Designing a nanobody against a ChrR-like cupin domain

The site on this ChrR-like cupin domain-containing protein poses a problem of mixed chemistry. A nonpolar loop of prolines and methionine lies near aromatic rings, histidines and charges of both signs. A binder must cover the greasy surfaces while offering partners to the polar groups that it takes out of water.

Target sequence: MELNADFNQRAVVHAAQLDWIPSPMPGVERRMLDRVGDEVARATSIVRYAPNSSFSPHVHTGGEEFLVLEGVFQDEQGDFPAGSYIRNPPESKHQPGSELGCTIFVKLWQFDLQDRTHVHIAPYNRSQQNIPERSGVLQTPLFQDDRESVRLERWQPGTIIDYQASGGLELLVLEGQFIEQGETFTQYSWLRLPIGATLSAQAGSTGCYCWVKEGHLRYVDLDQLPGSVPKTRNH

Starting nanobody (VHH) sequence: QWQLVESGGGLVQAGGSLRLSCTASGFTVSSYDMGWYRQTAGNEREWVAFIQTDGTILYADSVKGRFTISRDNAKNTVYLQMNSLKPEDTAVYYCAAVGSDGESASWGQGTPVTVSS

All structures and binding effects described here are a prediction model's estimates, and none has been measured. Residues are numbered sequentially along each chain, with no antibody numbering scheme.

At the start, binder framework residues Tyr37, Trp47 and Trp107 rest on target Pro24 or Pro26. Of the binder's variable loops, CDR1 and CDR2 hydrogen-bond to target Ser56 and Ser54, while CDR3 reaches target Met25, Arg30, Glu39 and Val59. Each design is made from, and compared with, the parent sequence, meaning the best design so far.

1. Q: Is Gly99→Arg + Gly102→Gln predicted to be harmful or helpful to the complex? A: Helpful. Of these CDR3 glycines, Gly99 has no lasting contact and Gly102 only grazes target Met25 and His58. In a shifted pose, Arg99 brushes target Glu39 and Val40, while Gln102 lies against Val40 and hydrogen-bonds to the backbone of Ala41. Binder Ser100 and Asp101 both engage target His58, although binder Glu103 loses its salt bridge to target Arg30. Replacing glycines may steady the loop as well as add contacts, but neither replacement can be credited alone. Both enter the parent sequence.

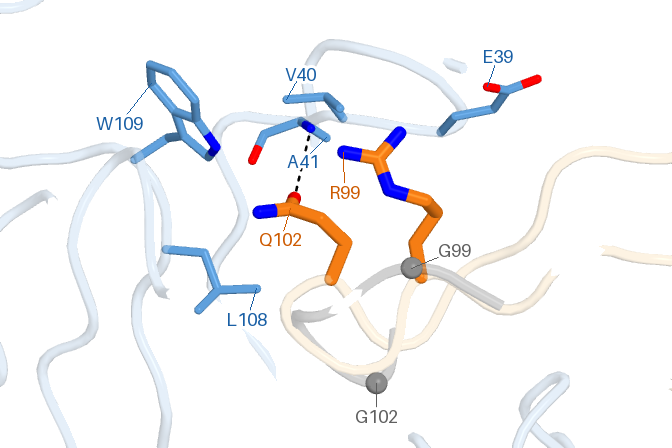
Gly99→Arg + Gly102→Gln near target Glu39, Val40 and Ala41, with old side chains in gray, new ones in orange and target residues in blue. Throughout, dashed lines are the polar contacts of just the one model drawn; some don't hold up in repeat predictions, and the text doesn't count them.

2. Q: If the Asp101→Trp variant were made, would it be expected to lose grip on the target? A: Yes, its predicted grip loosens greatly. Asp101 in CDR3 sits against target His58 and His60, whereas tryptophan spreads across Tyr49, Phe55, His58, Phe73 and Pro96. The binder moves, and its Ser100 leaves target Met25 and His58. Aromatic surroundings ought to suit tryptophan, so its bulky, rigid ring may simply be the wrong shape here. The parent sequence stays.

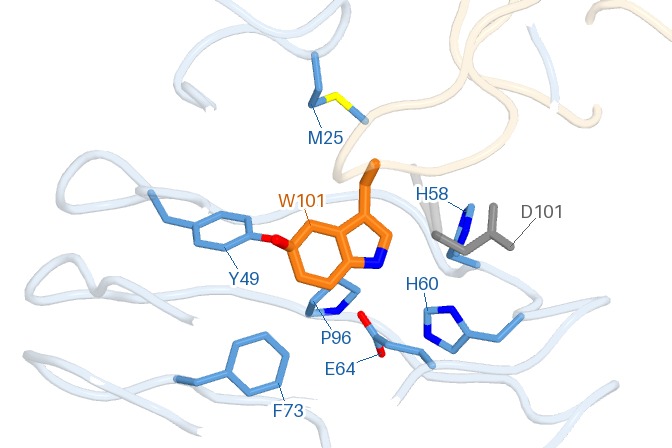
Asp101→Trp among target Tyr49, His58, Phe73 and Pro96, with the old binder laid onto the new pose.

3. Q: In the computational model, does Asp101→Ile tighten or loosen the complex? A: Neither; the modelled complex is about as good as before. Isoleucine exchanges the aspartate's histidine contacts for target Met25, Tyr49 and Phe55, natural partners for a hydrocarbon side chain. As the pose shifts, binder Phe50 and Gln52 also reach Met25, but binder Ser100 loses its contacts and Gln102 leaves target Val40. Gains and losses seem to cancel, and the parent sequence keeps Asp101.

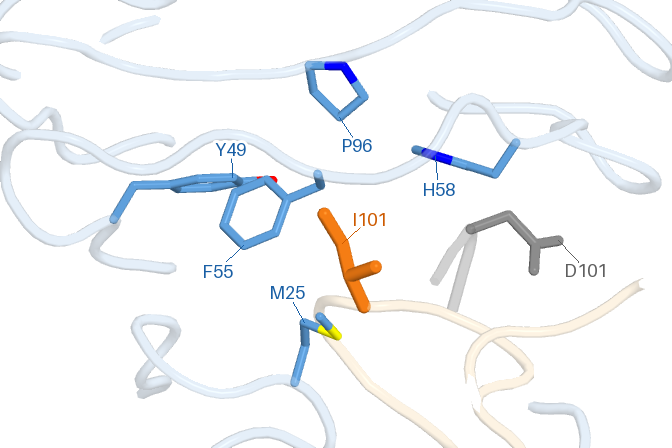
Asp101→Ile beside target Met25, Tyr49, Phe55 and His58, with the old binder laid onto the new pose.

4. Q: Is Thr53→His + Ser104→Tyr computed to harm or help the complex? A: It does great harm. In CDR2, His53 still touches target Ser56 but lacks the threonine's hydrogen bond. In CDR3, Ser104 nestles against target Glu39 and bonds to its backbone, while Tyr104 lies on Val40 instead. The pose also shifts, bringing binder Asp101 near the like charge of target Glu64. Trading small hydroxyl side chains for rings probably spoils close polar contacts, though this design cannot divide the blame. Neither replacement is kept.

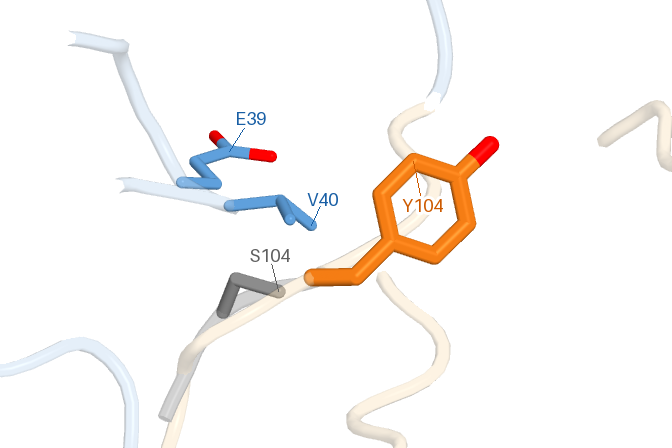
Ser104→Tyr near target Glu39 and Val40, with the old binder laid onto the new pose.

5. Q: Would an Asp33→Arg + Ser100→Tyr variant be predicted to lose grip? A: Yes, by a wide margin. In the parent sequence, Asp33 of CDR1 hydrogen-bonds to target Ser56, and Ser100 of CDR3 touches target Met25 and bonds to His58. The model cannot place the variant reliably, so there are no new contacts to interpret. The charge reversal, the added bulk or both could be responsible, and the pair is dropped.

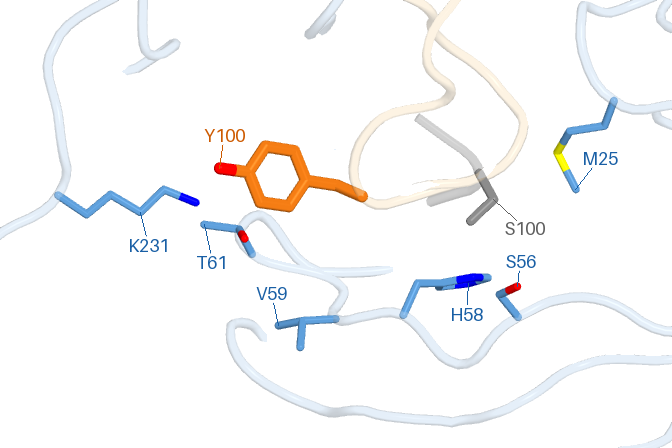
Ser100→Tyr near target Met25, Ser56 and His58, with the variant laid onto the earlier design's pose.

6. Q: Does Thr53→Ile tighten or loosen the modelled complex? A: Neither; it is essentially unchanged. Isoleucine branches like threonine and keeps the contact with target Ser56, but has no hydroxyl to make the hydrogen bond. That bond therefore appears to contribute little in this setting. Thr53 stays.

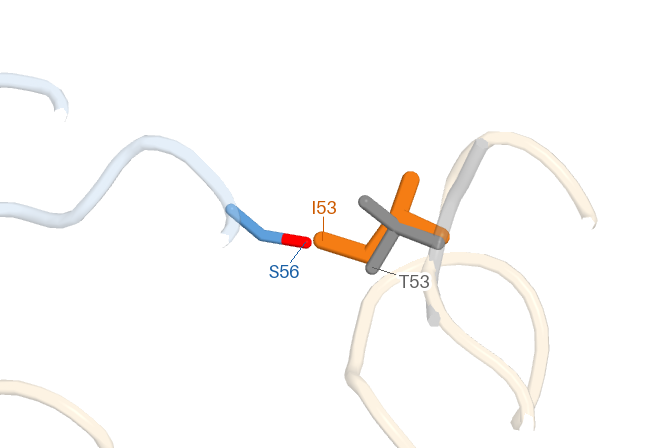
Thr53→Ile next to target Ser56.

7. Q: Is Glu103→Asp predicted to be harmful or helpful? A: Helpful. Glu103 in CDR3 makes a backbone hydrogen bond to target Arg30 and leans on Val47. Aspartate gives up Val47, keeps the backbone bond, and adds a salt bridge with Arg30 and a hydrogen bond to target Ser23. The charge is the same, so the likely benefit is that a chain one carbon shorter positions it better in this pose. Asp103 joins the parent sequence.

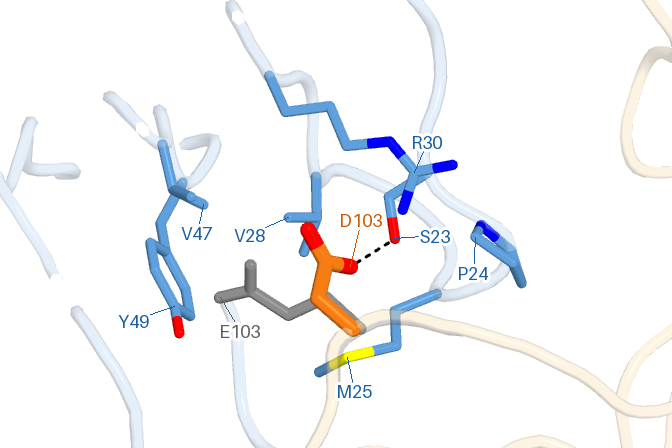
Glu103→Asp with target Ser23, Arg30 and Val47.

8. Q: If Phe50→Met were made, would the binder be expected to lose grip? A: No, its predicted grip stays about the same. Either side chain at this CDR2 position covers target Pro26, although binder Leu58 slips off that proline in the variant. The contact seems to need nonpolar surface more than a ring in particular. Phe50 is retained.

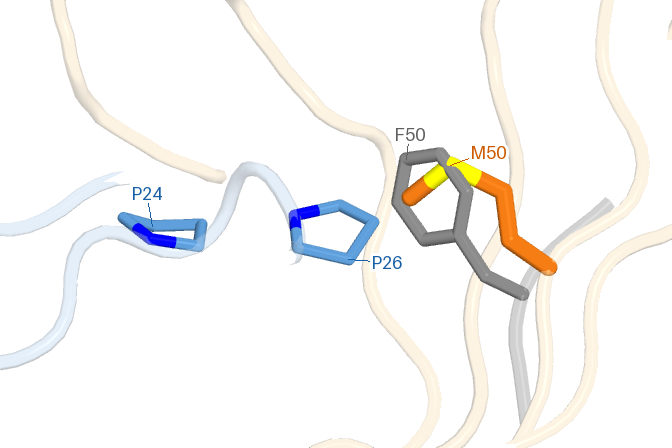
Phe50→Met beside target Pro24 and Pro26.

9. Q: In the model, does Asp101→Asn tighten or loosen the complex? A: It loosens the complex. Aspartate rests on target His58, whereas asparagine only skims Ser23, Met25, Val28, Tyr49, His58 and Pro96. The pose shifts, separating binder Ser100 from target Met25 and His58, and binder Gln102 from target Val40. The polar amide apparently gives up the old arrangement without packing firmly among these largely nonpolar neighbours. It is not carried forward.

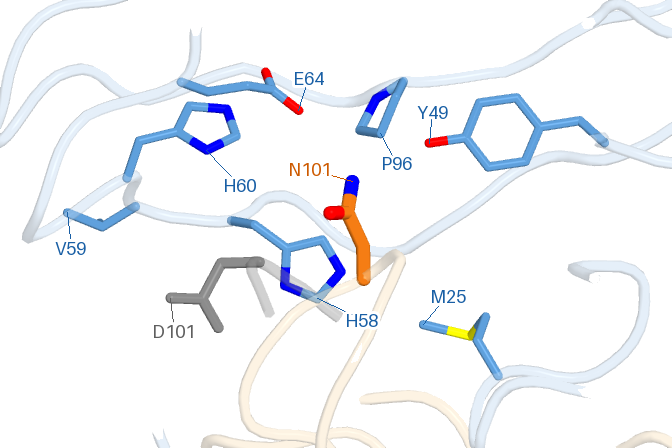
Asp101→Asn among target Met25, Tyr49, His58 and Pro96.

10. Q: Is Val98→Leu harmful or helpful to the predicted complex? A: Very harmful. Valine at the base of CDR3 touches target Pro24, and leucine reaches Met25 as well. Binder Leu58 loses target Pro26, but the same loss is harmless in design 8, so the contacts do not explain the result. The parent sequence keeps Val98.

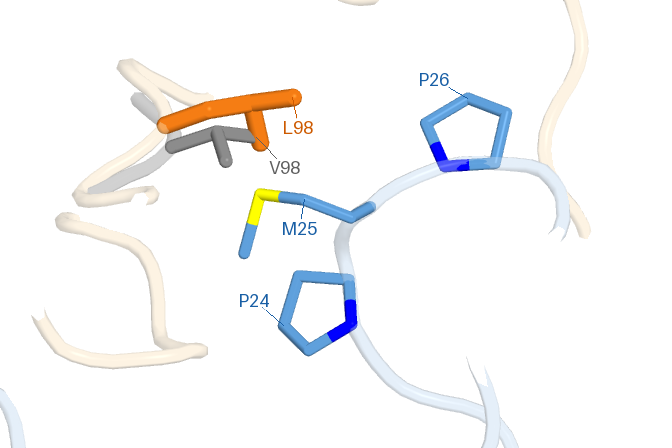
Val98→Leu against target Pro24, Met25 and Pro26.

11. Q: Would a Ser100→Trp variant be expected to lose grip? A: Yes, its computed grip loosens. The serine's contact with target Met25 and bond to His58 give way to tryptophan contacts with target Val40, Thr61 and Trp109. With the binder displaced, its Asp101 leaves target His58 and its Asp103 loses the bond to target Ser23. The large ring probably finds room at the expense of its neighbours in the loop. Ser100 stays.

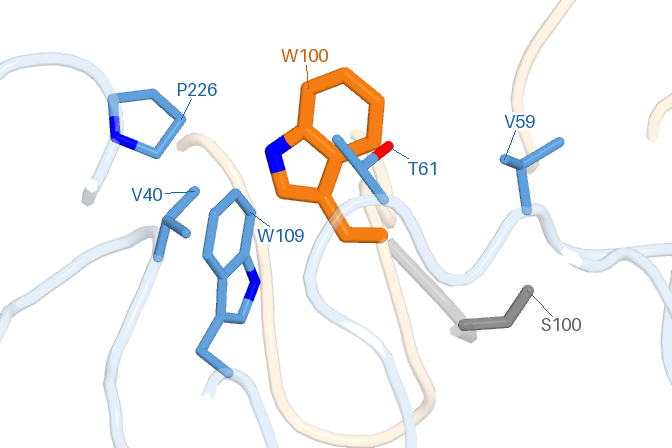
Ser100→Trp near target Val40, Thr61 and Trp109, with the old binder laid onto the new pose.

12. Q: Does Ser106→Thr tighten or loosen the computed complex? A: Neither; it fares about the same. Both side chains at this CDR3 position offer a hydroxyl, and both hydrogen-bond to target Glu39. The extra methyl group seems to be tolerated without adding anything, and Ser106 remains.

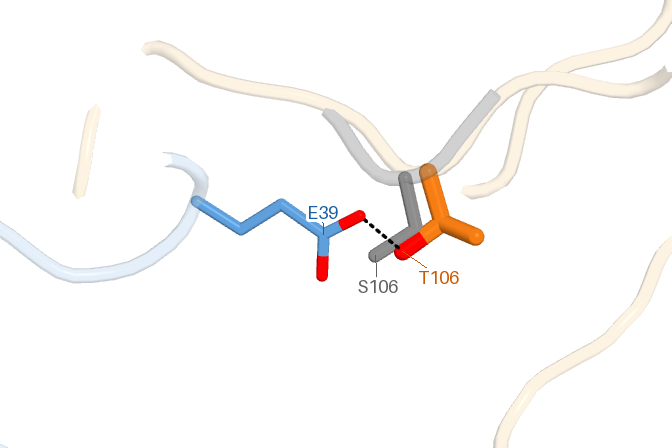
Ser106→Thr beside target Glu39.

13. Q: Is Ser100→Pro + Asp103→Glu predicted to harm or help the complex? A: It harms the complex. Pro100 has no stable contact to replace the serine's with target Met25 and His58. In the shifted pose, Glu103 lacks the bond to target Ser23, yet forms salt bridges with both Arg30 and Arg35. Proline may constrain the loop unfavorably, and glutamate reverses the replacement of design 7, but their shares cannot be separated here. An extra salt bridge evidently does not guarantee a better design. Neither replacement is kept.

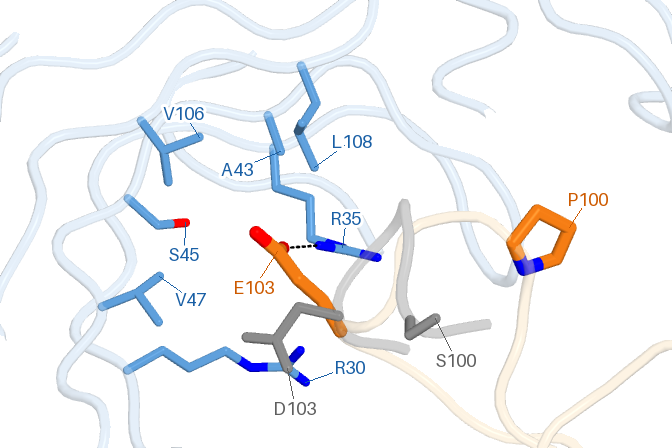
Ser100→Pro + Asp103→Glu with target Arg30, Arg35 and Leu108.

14. Q: If Asp101→Ile were made in the present parent sequence, would the binder be expected to lose grip? A: No, its predicted grip tightens. Aspartate touches only target His58, while isoleucine fits against Met25, Tyr49, Phe55 and His58, and its backbone bonds to Ser23. The pose shifts, and binder Ser100 loses its contacts, but binder Phe50 and Gln52 close onto target Met25. The same replacement is neutral in design 3, where the only sequence difference is glutamate at binder position 103. Asp103 thus seems to let the loop profit from the isoleucine. Ile101 joins the parent sequence.

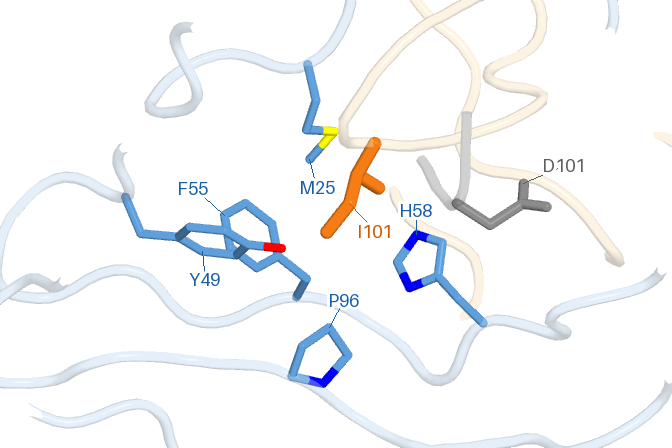
Asp101→Ile among target Met25, Tyr49, Phe55 and His58, with the old binder laid onto the new pose.

15. Q: In the model, does Ser104→Tyr on its own tighten or loosen the complex? A: It loosens the complex greatly. Tyrosine abandons the serine's bond to the backbone of target Glu39 and lies across Arg30, Met32, Arg35 and Asp38. The binder shifts, pulling its Gln52 off target Met25 and Ser56. A small hydrogen-bonding residue appears to suit this position, and the tyrosine may also account for much of the loss in design 4. Ser104 stays.

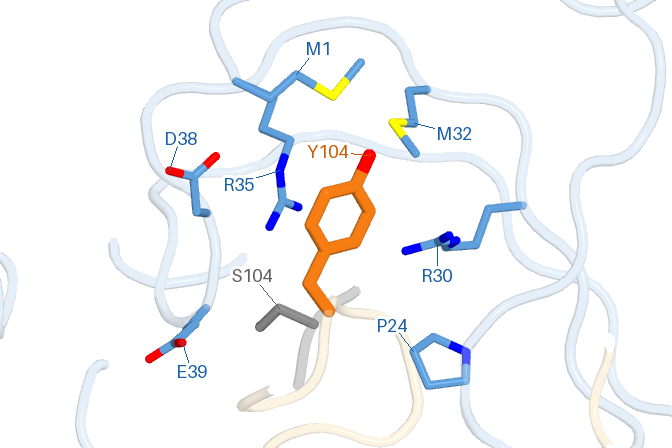
Ser104→Tyr near target Arg30, Met32, Arg35, Asp38 and Glu39.

The best overall is design 14, which carries Gly99→Arg + Asp101→Ile + Gly102→Gln + Glu103→Asp. It is predicted to be far better than the starting nanobody, and its interface is modelled with moderate confidence.

Final sequence: QWQLVESGGGLVQAGGSLRLSCTASGFTVSSYDMGWYRQTAGNEREWVAFIQTDGTILYADSVKGRFTISRDNAKNTVYLQMNSLKPEDTAVYYCAAVRSIQDSASWGQGTPVTVSS

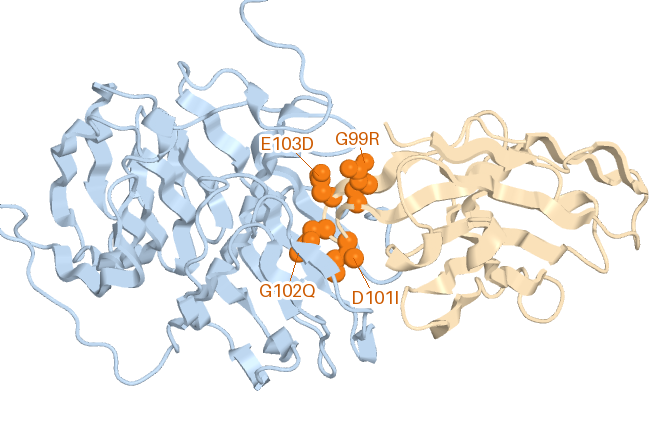
The whole final complex, with the target in pale blue, the binder in pale orange and the side chains that differ from the start as orange spheres.

The predictions favor a CDR3 that answers each part of this site with matching chemistry. Binder position 101 does best with a medium-sized nonpolar side chain, isoleucine, against target Met25, Tyr49, Phe55 and His58, provided that position 103 is aspartate. In the final complex, that short acid pairs with target Arg30 and Arg35. Binder Arg99 and Gln102, tested only together, supply a salt bridge to target Glu39 and hydrogen bonds to target Tyr49 and Glu64, respectively. Small hydroxyl residues at binder positions 104 and 106 also hold Glu39.

Around this core, the favored design covers the target's Pro24 to Pro26 loop with binder Tyr37, Trp47, Phe50 and Ala105, and methionine is tolerated at position 50. Binder Gln52, Thr53 and Asp54 hydrogen-bond to target Ser56, and binder Asp33 to target His58.

The predictions disfavor large rings at binder positions 100, 101 and 104, asparagine at 101 and leucine at 98, even where these touch more of the target. They also suggest revisiting a neutral replacement once a neighbour has changed, because the value of a side chain can depend on the rest of its loop.